Antibody swaps against a plasmid stabilization protein

The target is a plasmid stabilization protein from Niveispirillum: MPIAMKVVWRPAALADLSRLISHIAMDNPSAAARLSRRLRQAAENLPIFPYKGRVGAIPDTRELVTVQPYIIVYKVVPDENSLDVLRVWHAAQSRQEVD

The starting antibody Fv, numbered sequentially along each chain, is: VH: EVQLLESGGGLVQPGGSLRLSCAASGFTFGGYAMNWVRQAPGKGLEWVSSISSDGGSTYYADSLKGRFTISRDNSKNTLYLQMNSLRAEDTAVYYCARDRRIDFDIWGQGTLVTVSS VL: QSVLTQPPSASGTPGQRVTISCTGTSSDIGGMGDVSWYQQLPGTAPKLLIYGNSERASGVPNRFSGSKSGTSASLAISGLRSEDFADYYCGTLLFDTRRWVFGGGTRLEIK

Backbone model:
């Protein structure tokens, strides 16, 4: 049996997720918790079909868009047998508003 | 041992052409985007070009568009840079570099290209 | 001209801490652009130190650290040693054009 890829959330992606979730949690903690779980689960399921995300803006990245309107930017790193979650974006968010 | 080794540099006249090669070993070459970065003598680093892991997408610095062509042969673990219409300002050490995580985590030792009459 | 601005030089004495800045704009470092840092020892190829703004590359001592705030990134080197004499470059990917840019480099002197 091939060894399943590990899903690794990079610090920048964790910071993105924290920012998104904190914004929602101010008004609706239950919705924030549910969103966090859905995003994490969507990423954890990626090793089943690692390339199901669309080709990303960054060379050799993919974008998983199944938890609308959020985009999970990820990359397969073959020699580490890992699927790295690099960023999490809201599809309507301007790049210039990321801080 | 992960290695990148550039070759094909040398002295060439303005307007001439040169093809650089970068031999890769010790890693799954076809799994990574690859880059060329150059450094003129005494100057800083300047990105030249990128190619996706499967060779399907290529990107170039604006000043080089149309004169240089990046390519790869994954069956030979080799990255290439075809340089045409060379100019004196193209004089530099040319490095190949692997893009692992939106970074250049492995670099070759470089090959010198000198463009002079 | 480089899109990313670094001081051309920095200095420190053995054992001290130095920081090297890398200043961009809201469209690169201030936006989606993650920063990587490279060390170039005299006469050698560059070597990755930091990627993803703050993650150390394999084998890089923890006295090297990176951070990013607003439109600026910073490389900190604590416990300075004579072998830290090198040029240091920041780099980022411009997402709009899918082009890489580097800072102009900082020559670090150890006195």
């Amino acid at each position: 049996m091939p060894i399943a890829m590990k899903v690794v959330w990079r610090p920048a992606a964790l910071a993105d997720l924290s920012r998104l979730i904190s914004h929602i949690a101010m008004d609706n903690p239950s919705a924030a918790a549910r969103l966090s779980r859905r995003l994490r689960q969507a990423a954890e399921n990626l090793p089943i079909f690692p390339y199901k995300g669309r080709v990303g803006a960054i060379p050799d990245t993919r974008e998983l868009v199944t938890v609308q309107p959020y985009i999970i930017v990820y990359k397969v790193v073959p020699d580490e047998n890992s699927l790295d979650v690099l960023r999490v974006w809201h599809a309507a968010q301007s790049r210039q508003e990321v801080d | 041992e992960v290695q990148l080794l550039e070759s094909g540099g040398g002295l060439v006249q303005p307007g001439g052409s040169l093809r650089l090669s970068c031999a890769a070993s010790g890693f799954t070459f076809g799994g990574y985007a690859m880059n060329w970065v150059r450094q003129a003598p005494g100057k800083g680093l300047e990105w030249v070009s990128s190619i996706s892991s499967d060779g399907g997408s290529t990107y170039y610095a604006d000043s080089l568009k149309g004169r240089f062509t990046i390519s790869r042969d994954n069956s030979k673990n080799t990255l290439y840079l075809q340089m045409n219409s060379l100019r004196a300002e193209d004089t530099a050490v040319y490095y190949c570099a692997r893009d692992r995580r939106i970074d250049f985590d492995i670099w070759g030792q470089g090959t010198l290209v000198t463009v002079s009459s | 001209q480089s899109v990313l601005t670094q001081p051309p030089s920095a200095s420190g004495t053995p054992g001290q801490r130095v920081t090297i800045s890398c200043t961009g704009t809201s469209s690169d470092i201030g936006g989606m652009g993650d920063v990587s840092w490279y060390q170039q020892l005299p006469g050698t190829a560059p070597k990755l130190l930091i990627y993803g703004n703050s993650e150390r590359a394999s084998g890089v001592p923890n006295r090297f650290s990176g951070s990013k705030s607003g439109t600026s990134a910073s490389l900190a080197i604590s416990g300075l040693r004579s072998e830290d004499f090198a040029d240091y470059y920041c780099g980022t990917l411009l997402f709009d054009t899918r082009r890489w840019v580097f800072g102009g480099g900082t020559r670090l002197e150890i006195k």

All structures and binding effects here come from computation, not measurement.

1. What happens with light-chain Ile29→Pro + Thr97→Ile + Trp100→Phe, at three positions with no lasting target contact? The design ranks higher and becomes the working design. Pro29 rests against target Arg19, while the other two stay out of contact. The antibody shifts, bringing heavy-chain Tyr59 onto target Ala57 and Ile58 but breaking the hydrogen bonds from heavy-chain Thr28 to target Asp79. Proline may stiffen its loop usefully, though its share of the gain is unknown.

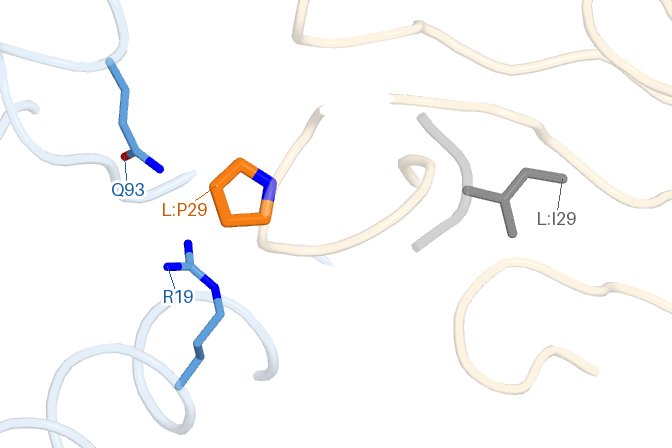
Light-chain Ile29→Pro near target Arg19 and Gln93, with the earlier antibody overlaid on the new pose, the old side chain gray, the new one orange and target residues blue. Throughout, dashed lines are the polar contacts of just the one model drawn; a bond that most other predictions lack is treated as absent in the text.

2. How does heavy-chain Ser52→Arg + Arg100→Ser + light-chain Leu93→Arg fare? Ser52 grazes target Asp60, Arg100 forms a salt bridge with target Glu80, and Leu93 lies against target Ile58. This design ranks far lower, and no reliable pose emerges. Losing a charge pair or forcing long, charged side chains into the interface could each be responsible.

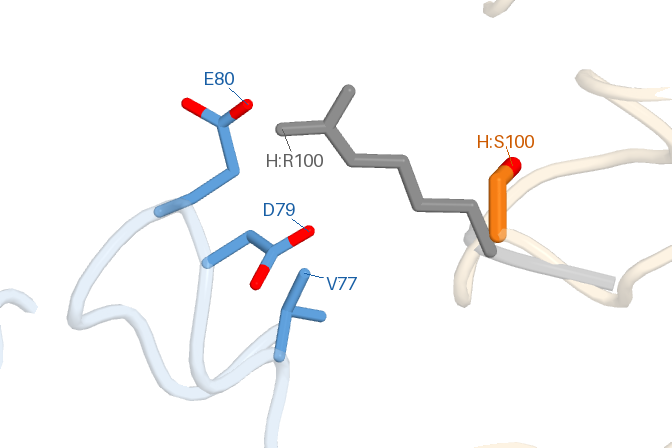
Heavy-chain Arg100→Ser, overlaid on the earlier pose beside target Val77, Asp79 and Glu80.

3. What follows from heavy-chain Tyr32→Glu + Ser50→Thr + Arg101→Asn? Tyr32 hydrogen-bonds to target Asp79, and Ser50 touches target Pro59. Arg101 pairs with target Asp84, hydrogen-bonds to target Ser82 and leans on target Val77 and Glu80. Predicted binding is far worse, with no dependable placement of the antibody. This acidic patch probably disfavors both an added negative charge and the removal of a positive one.

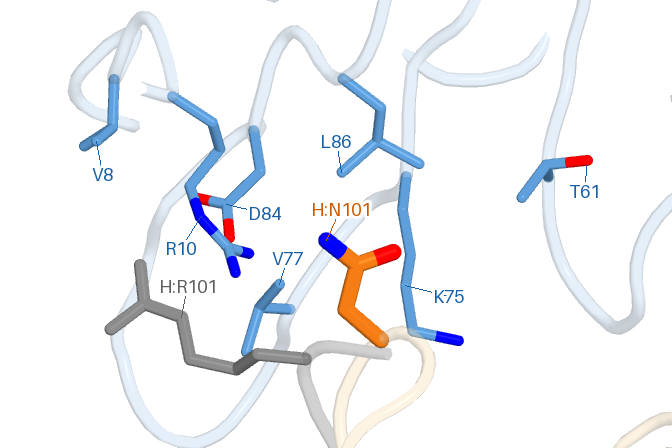
Heavy-chain Arg101→Asn, overlaid on the earlier pose among target Arg10, Lys75, Val77 and Asp84.

4. Where does heavy-chain Tyr32→Ile + Tyr59→Phe + light-chain Arg98→Ile rank? Tyr32 bonds to target Asp79, and Tyr59 covers target Ala57 through Pro59. Arg98 touches target Ala57, Ile58 and Trp89 and pairs with target Glu63. It ranks about the same, so the working design stays. Ile32 only brushes the target, but Phe59 still meets target Ala57 and Pro59, and Ile98 meets target Ala57 and Ile58. New contacts, including light-chain Phe95 against target Leu86, may offset the lost polar bonds.

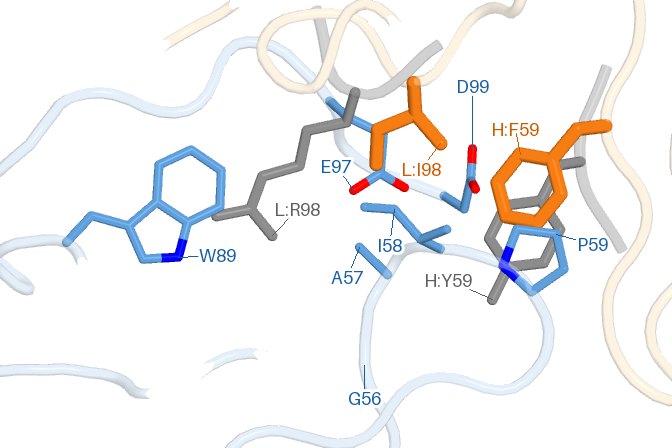
Light-chain Arg98→Ile + heavy-chain Tyr59→Phe beside target Ala57, Ile58, Pro59 and Trp89.

5. What does heavy-chain Asp99→Trp + Arg101→Glu + light-chain Asp28→Gln do? Asp99 skims target Pro59 and Lys75, Arg101 pairs with target Asp84 despite nearby target Arg10, and Asp28 pairs with target Arg87. The design is predicted to bind much worse. In a shifted pose, Glu101 pairs with target Arg10 and Trp99 meets target Ile58 and Pro59, but Gln28 loses contact and heavy-chain Tyr32 leaves target Asp79. Relieving one repulsion apparently cannot repay those losses.

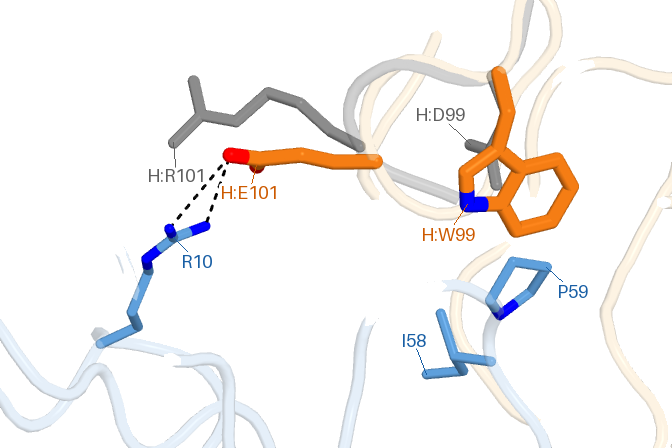
Heavy-chain Arg101→Glu + Asp99→Trp near target Arg10, Ile58 and Pro59, with the earlier antibody overlaid on the new pose.

6. What comes of heavy-chain Ile51→Leu + Tyr59→Phe + Asp99→His? Ile51 has no stable target contact, Tyr59 lies along target Ala57 through Pro59, and Asp99 just reaches target Pro59 and Lys75. The result ranks far lower. Leu51 stays clear, Phe59 keeps the packing, and His99 presses on target Pro59, while heavy-chain Arg101 loses target Val77, Glu80 and Ser82. A bulkier residue at 99 may disturb the loop carrying Arg101.

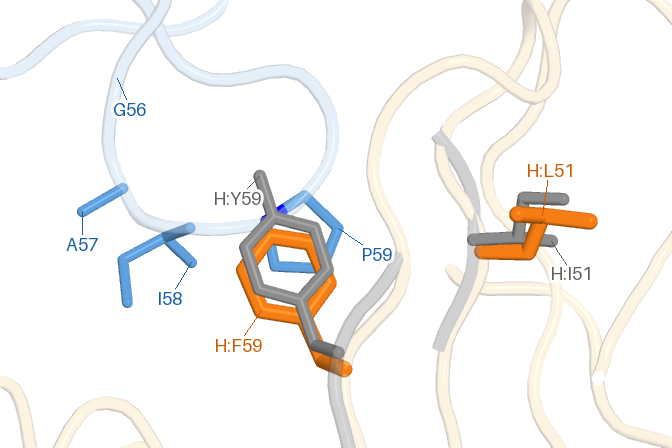
Heavy-chain Tyr59→Phe + Ile51→Leu with target Gly56 through Pro59.

7. How does heavy-chain Tyr59→Trp + Asp99→Trp + light-chain Asp34→Tyr compare? Tyr59 and Asp99 both sit by target Pro59, while Asp34 pairs with target Arg10 and bonds to the backbone of target Ala12. Binding is predicted to be much worse. Trp59, Trp99 and Tyr34 hydrogen-bond to the target backbone at Ala57, Pro59 and Leu86, respectively. However, the Arg10 salt bridge goes, as does the one between light-chain Asp28 and target Arg87. The new rings seem poor compensation for those charge pairs.

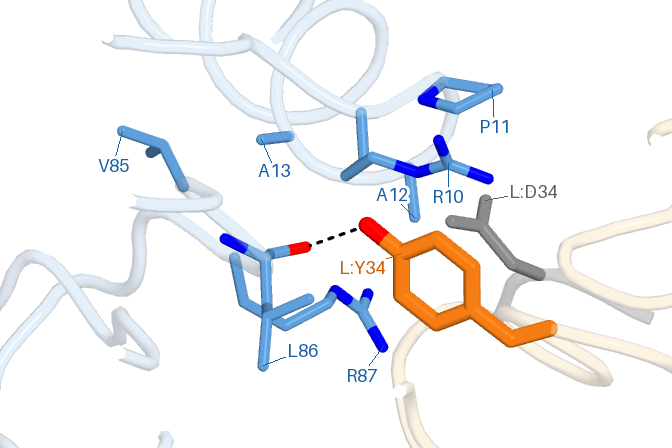
Light-chain Asp34→Tyr among target Arg10, Ala12, Leu86 and Arg87.

8. What is the effect of heavy-chain Tyr32→Arg + Ile102→Leu + light-chain Asp96→Ser? Tyr32 bonds to target Asp79, Ile102 nestles against target Lys75 and Leu86, and Asp96 grazes target Glu97. This combination ranks higher and becomes the working design. Arg32 forms a salt bridge with Asp79, Leu102 additionally reaches target Thr61, and light-chain Pro29 gains packing and a backbone bond with target Trp89. Ser96 still only grazes Glu97, now without a like charge. Better charge matching and a closer fit may both contribute.

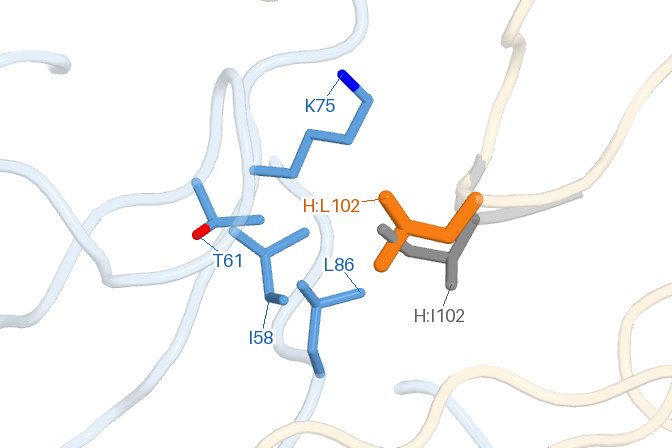
Heavy-chain Ile102→Leu among target Ile58, Thr61, Lys75 and Leu86.

9. What happens with heavy-chain Ser53→Ala + Tyr59→Phe + light-chain Gly30→Asp? Ser53 holds target Asp60 through both backbone and hydroxyl, Tyr59 covers target Ile58 and Pro59, and Gly30 brushes target Asp16, Arg19 and Arg87. The design ranks lower. Asp30 pairs with Arg87 and Phe59 adds target Ala57, but Ala53 keeps only its backbone bond. Light-chain Pro29 also loses its backbone bonds to target Arg87 and Trp89. The lost hydrogen bonds probably outweigh the new salt bridge.

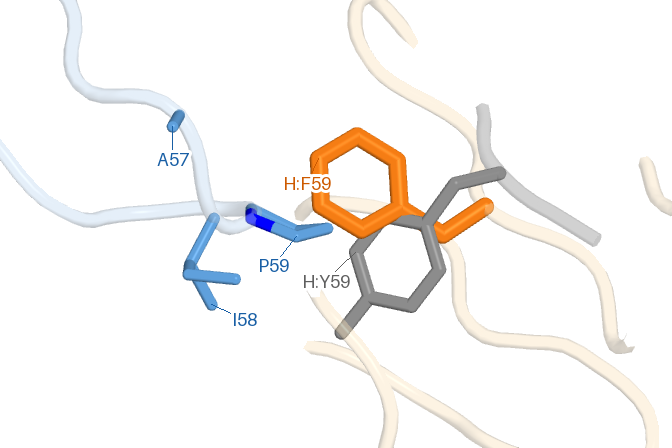
Heavy-chain Tyr59→Phe beside target Ala57, Ile58 and Pro59.

10. How does heavy-chain Ser53→His + light-chain Pro29→Leu + Gly52→Asn fare? Ser53 bonds to target Asp60, and Gly52 skims target Pro11. Pro29 makes backbone bonds with target Arg87 and Trp89 and rests on target Trp89, Gln93 and Ser94. The prediction is worse binding. His53 keeps hold of Asp60 and Asn52 bonds to target Arg10, but Leu29 touches only Gln93, and heavy-chain Ala33 releases Asp60. Proline may support a loop shape that leucine cannot.

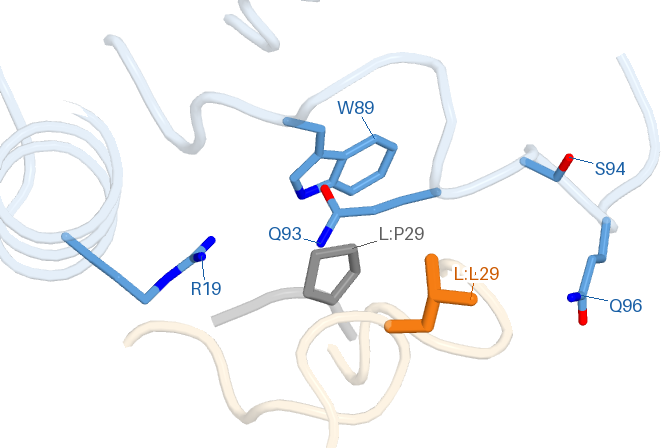
Light-chain Pro29→Leu near target Arg19, Trp89, Gln93 and Ser94.

11. Where does heavy-chain Leu102→Tyr + light-chain Asp34→Ser + Ser96→Gly rank? Leu102 sits among target Thr61, Lys75 and Leu86, Asp34 touches target Pro11 and bonds to the backbone of target Ala12, and Ser96 hardly reaches target Glu97. It ranks far lower, without a trustworthy pose. Tyrosine may be too large for the leucine's space, and serine may be too short to keep the Ala12 bond.

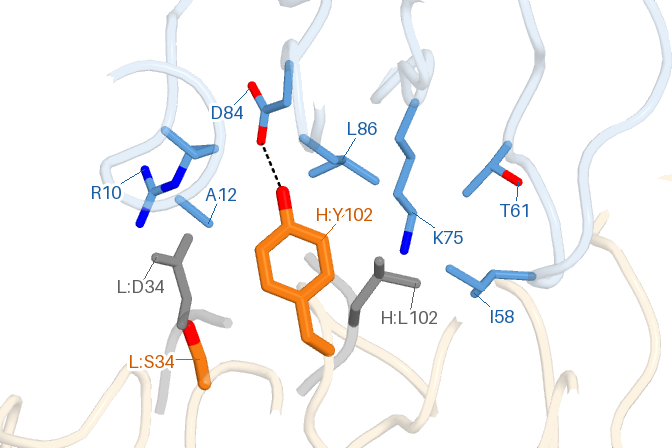
Heavy-chain Leu102→Tyr + light-chain Asp34→Ser with target Arg10, Ala12, Thr61, Lys75 and Leu86.

12. What does heavy-chain Ala33→Leu + Asp99→Arg + light-chain Leu93→Phe do? The backbone of Ala33 bonds to target Asp60, Asp99 now pairs with target Lys75, and Leu93 touches target Ile58. Much worse binding is predicted, and the antibody's position is uncertain. Arg99 would face a like charge in Lys75, and all three swaps add bulk that may crowd the interface.

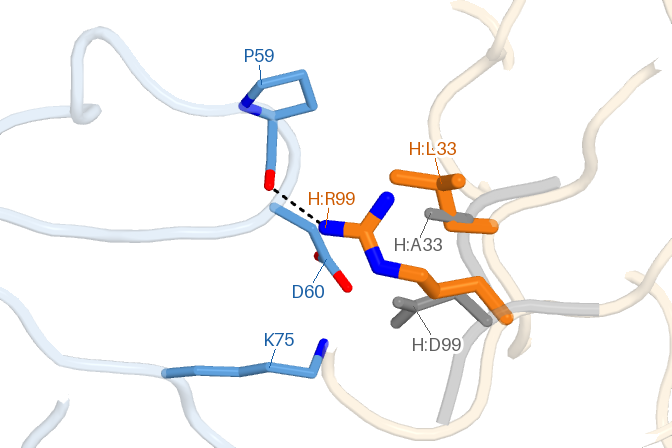
Heavy-chain Asp99→Arg + Ala33→Leu near target Pro59, Asp60 and Lys75.

13. What follows from heavy-chain Ala33→Tyr + Ser52→Asn + light-chain Asn53→Ile? Ala33 bonds through its backbone to target Asp60, Ser52 abuts target Pro59, and Asn53 brushes target Pro11. The design ranks far lower and cannot be placed reliably. One plausible reading is that target Pro59 and Asp60 need small neighbors so the heavy-chain backbone can approach.

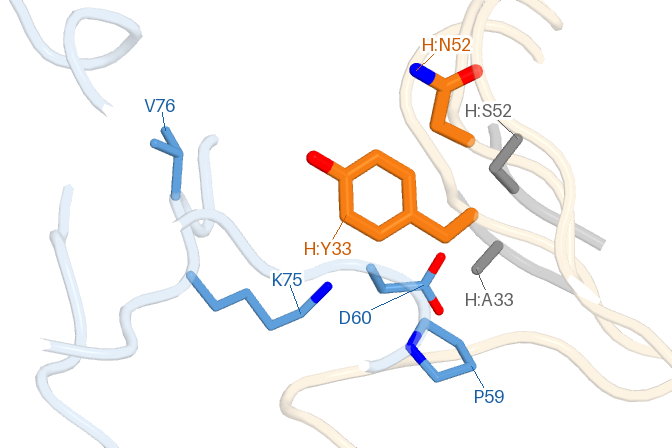
Heavy-chain Ala33→Tyr + Ser52→Asn near target Pro59, Asp60, Lys75 and Val76.

14. How does heavy-chain Arg32→Tyr + light-chain Asp28→Val + Gly31→Trp compare? Arg32 pairs with target Asp79, while target Arg87 takes a salt bridge from Asp28 and a backbone bond from Gly31. This design is predicted to bind worse. Tyr32 hydrogen-bonds to Asp79, Val28 loses contact, and Trp31 merely grazes target Arg87 and Glu97. Heavy-chain Asp99 also loses its salt bridge to target Lys75. Poorer charge pairing on both chains is the likely cost.

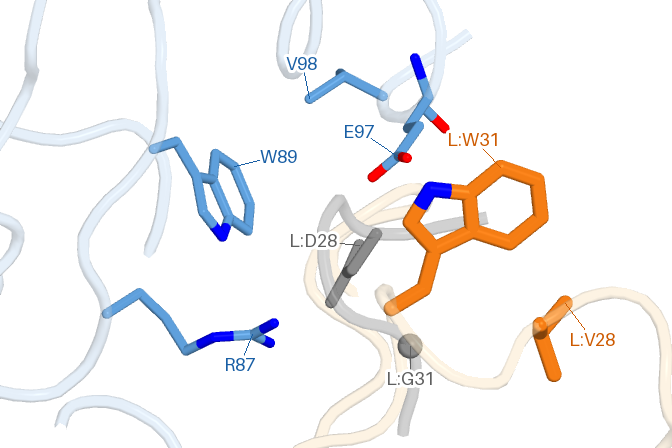
Light-chain Gly31→Trp + Asp28→Val beside target Arg87, Trp89 and Glu97.

15. What comes of heavy-chain Arg101→Ile + light-chain Gly33→Tyr + Phe95→Trp? Arg101 bonds to target Ser82 and Asp84, Gly33 skims target Ala12 and Arg87, and Phe95 lies among target Ile58, Val73, Leu86, Arg87 and Trp89. The combination ranks lower. Trp95 keeps the same neighbors and Tyr33 settles against target Ala12, Leu86 and Arg87, but Ile101 only rests on Asp84. The extra aromatic surface apparently does not replace the arginine's polar bonds.

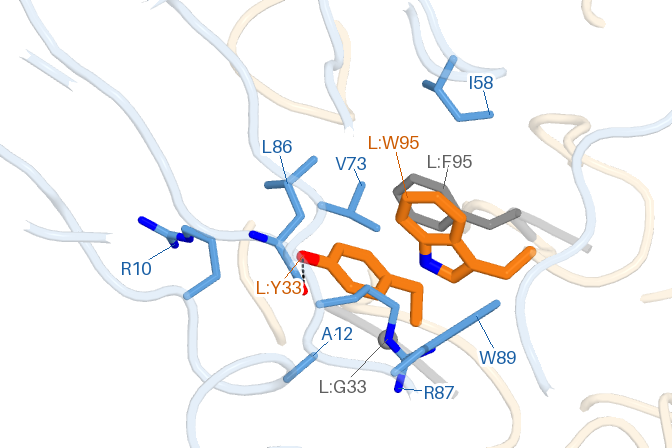
Light-chain Phe95→Trp + Gly33→Tyr among target Ala12, Ile58, Val73, Leu86, Arg87 and Trp89.

16. What is the effect of heavy-chain Gly31→Asn + light-chain Asn53→Asp + Leu93→Gln? Gly31 has no lasting target contact, Asn53 brushes target Pro11, and Leu93 lies against target Ile58. Predicted binding is better, and this becomes the working design. Asn31 rests on target Pro78 and hydrogen-bonds to target Asp79, while Asp53 and Gln93 keep their predecessors' contacts. Asn31 offers the most visible explanation, though it is not tested alone.

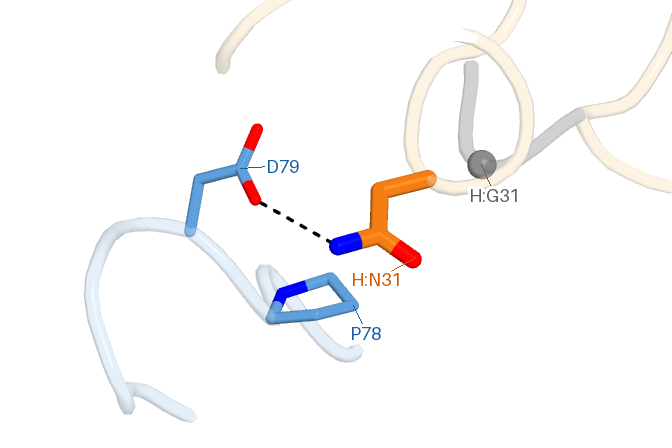
Heavy-chain Gly31→Asn beside target Pro78 and Asp79.

17. What happens with heavy-chain Tyr59→Phe + light-chain Gly31→Lys + Gly52→Tyr? Tyr59 covers target Ile58 and Pro59, Gly31 bonds through its backbone to target Arg87, and Gly52 grazes target Arg10 and Pro11. The design ranks lower. Phe59 adds target Ala57, and Tyr52 covers Arg10 and Pro11 and bonds to target Asp84. Yet Lys31 loses the Arg87 bond, and heavy-chain Arg100 loses its salt bridge to target Glu80. Since tryptophan at light-chain 31 also lacks the Arg87 bond, that bond may depend on glycine.

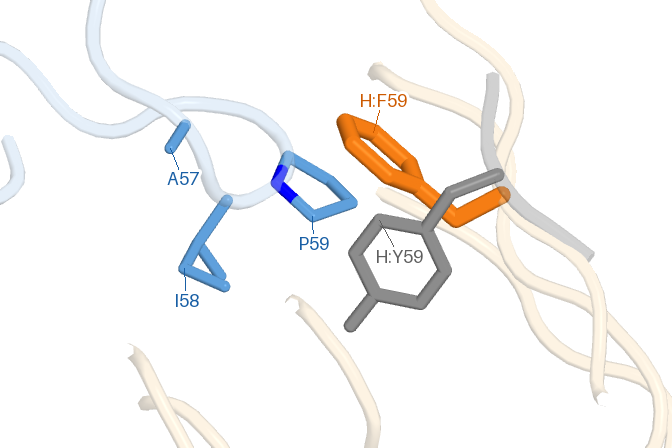
Heavy-chain Tyr59→Phe against target Ala57, Ile58 and Pro59.

The best overall is design 16, which carries the swaps of designs 1, 8 and 16, has a confidently modelled interface and is predicted to bind far better than the start: VH: EVQLLESGGGLVQPGGSLRLSCAASGFTFGNRAMNWVRQAPGKGLEWVSSISSDGGSTYYADSLKGRFTISRDNSKNTLYLQMNSLRAEDTAVYYCARDRRLDFDIWGQGTLVTVSS VL: QSVLTQPPSASGTPGQRVTISCTGTSSDPGGMGDVSWYQQLPGTAPKLLIYGDSERASGVPNRFSGSKSGTSASLAISGLRSEDFADYYCGTQLFSIRRFVFGGGTRLEIK

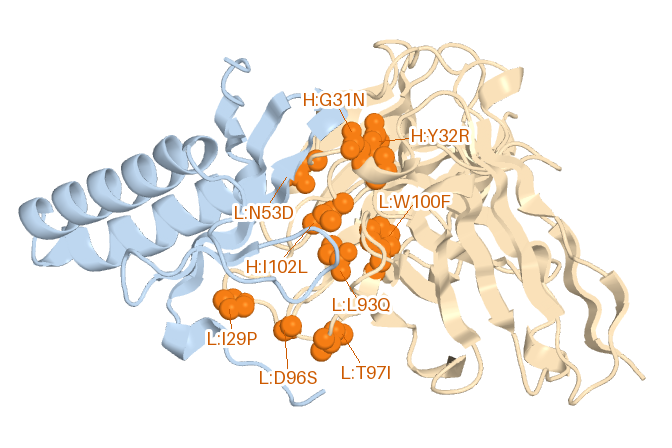
The whole final complex, with the target pale blue, the antibody pale orange and side chains that differ from the start as orange spheres.

Because the swaps come in groups, single-position preferences are inferences. Against target Asp79, Glu80 and Asp84, the predictions favor arginines at heavy-chain 32, 100 and 101, supported by a hydrogen-bonding Asn31. Around target Pro59 and Asp60, they favor small heavy-chain residues (Ala33, Ser52 and Ser53) and an aromatic ring at heavy-chain 59. Target Lys75 suits an acidic heavy-chain Asp99 and a medium-sized aliphatic Leu102.

On the light chain, the predictions favor Pro29 and Gly31 for backbone bonds along target Arg87 and Trp89, an acidic Asp34 by target Arg10, and an aromatic Phe95 on the hydrophobic patch around target Ile58 and Leu86. They argue against acids facing the target's acidic patch, added bulk at heavy-chain 33, 52, 99 or 102, and trading established salt bridges or backbone bonds for larger rings.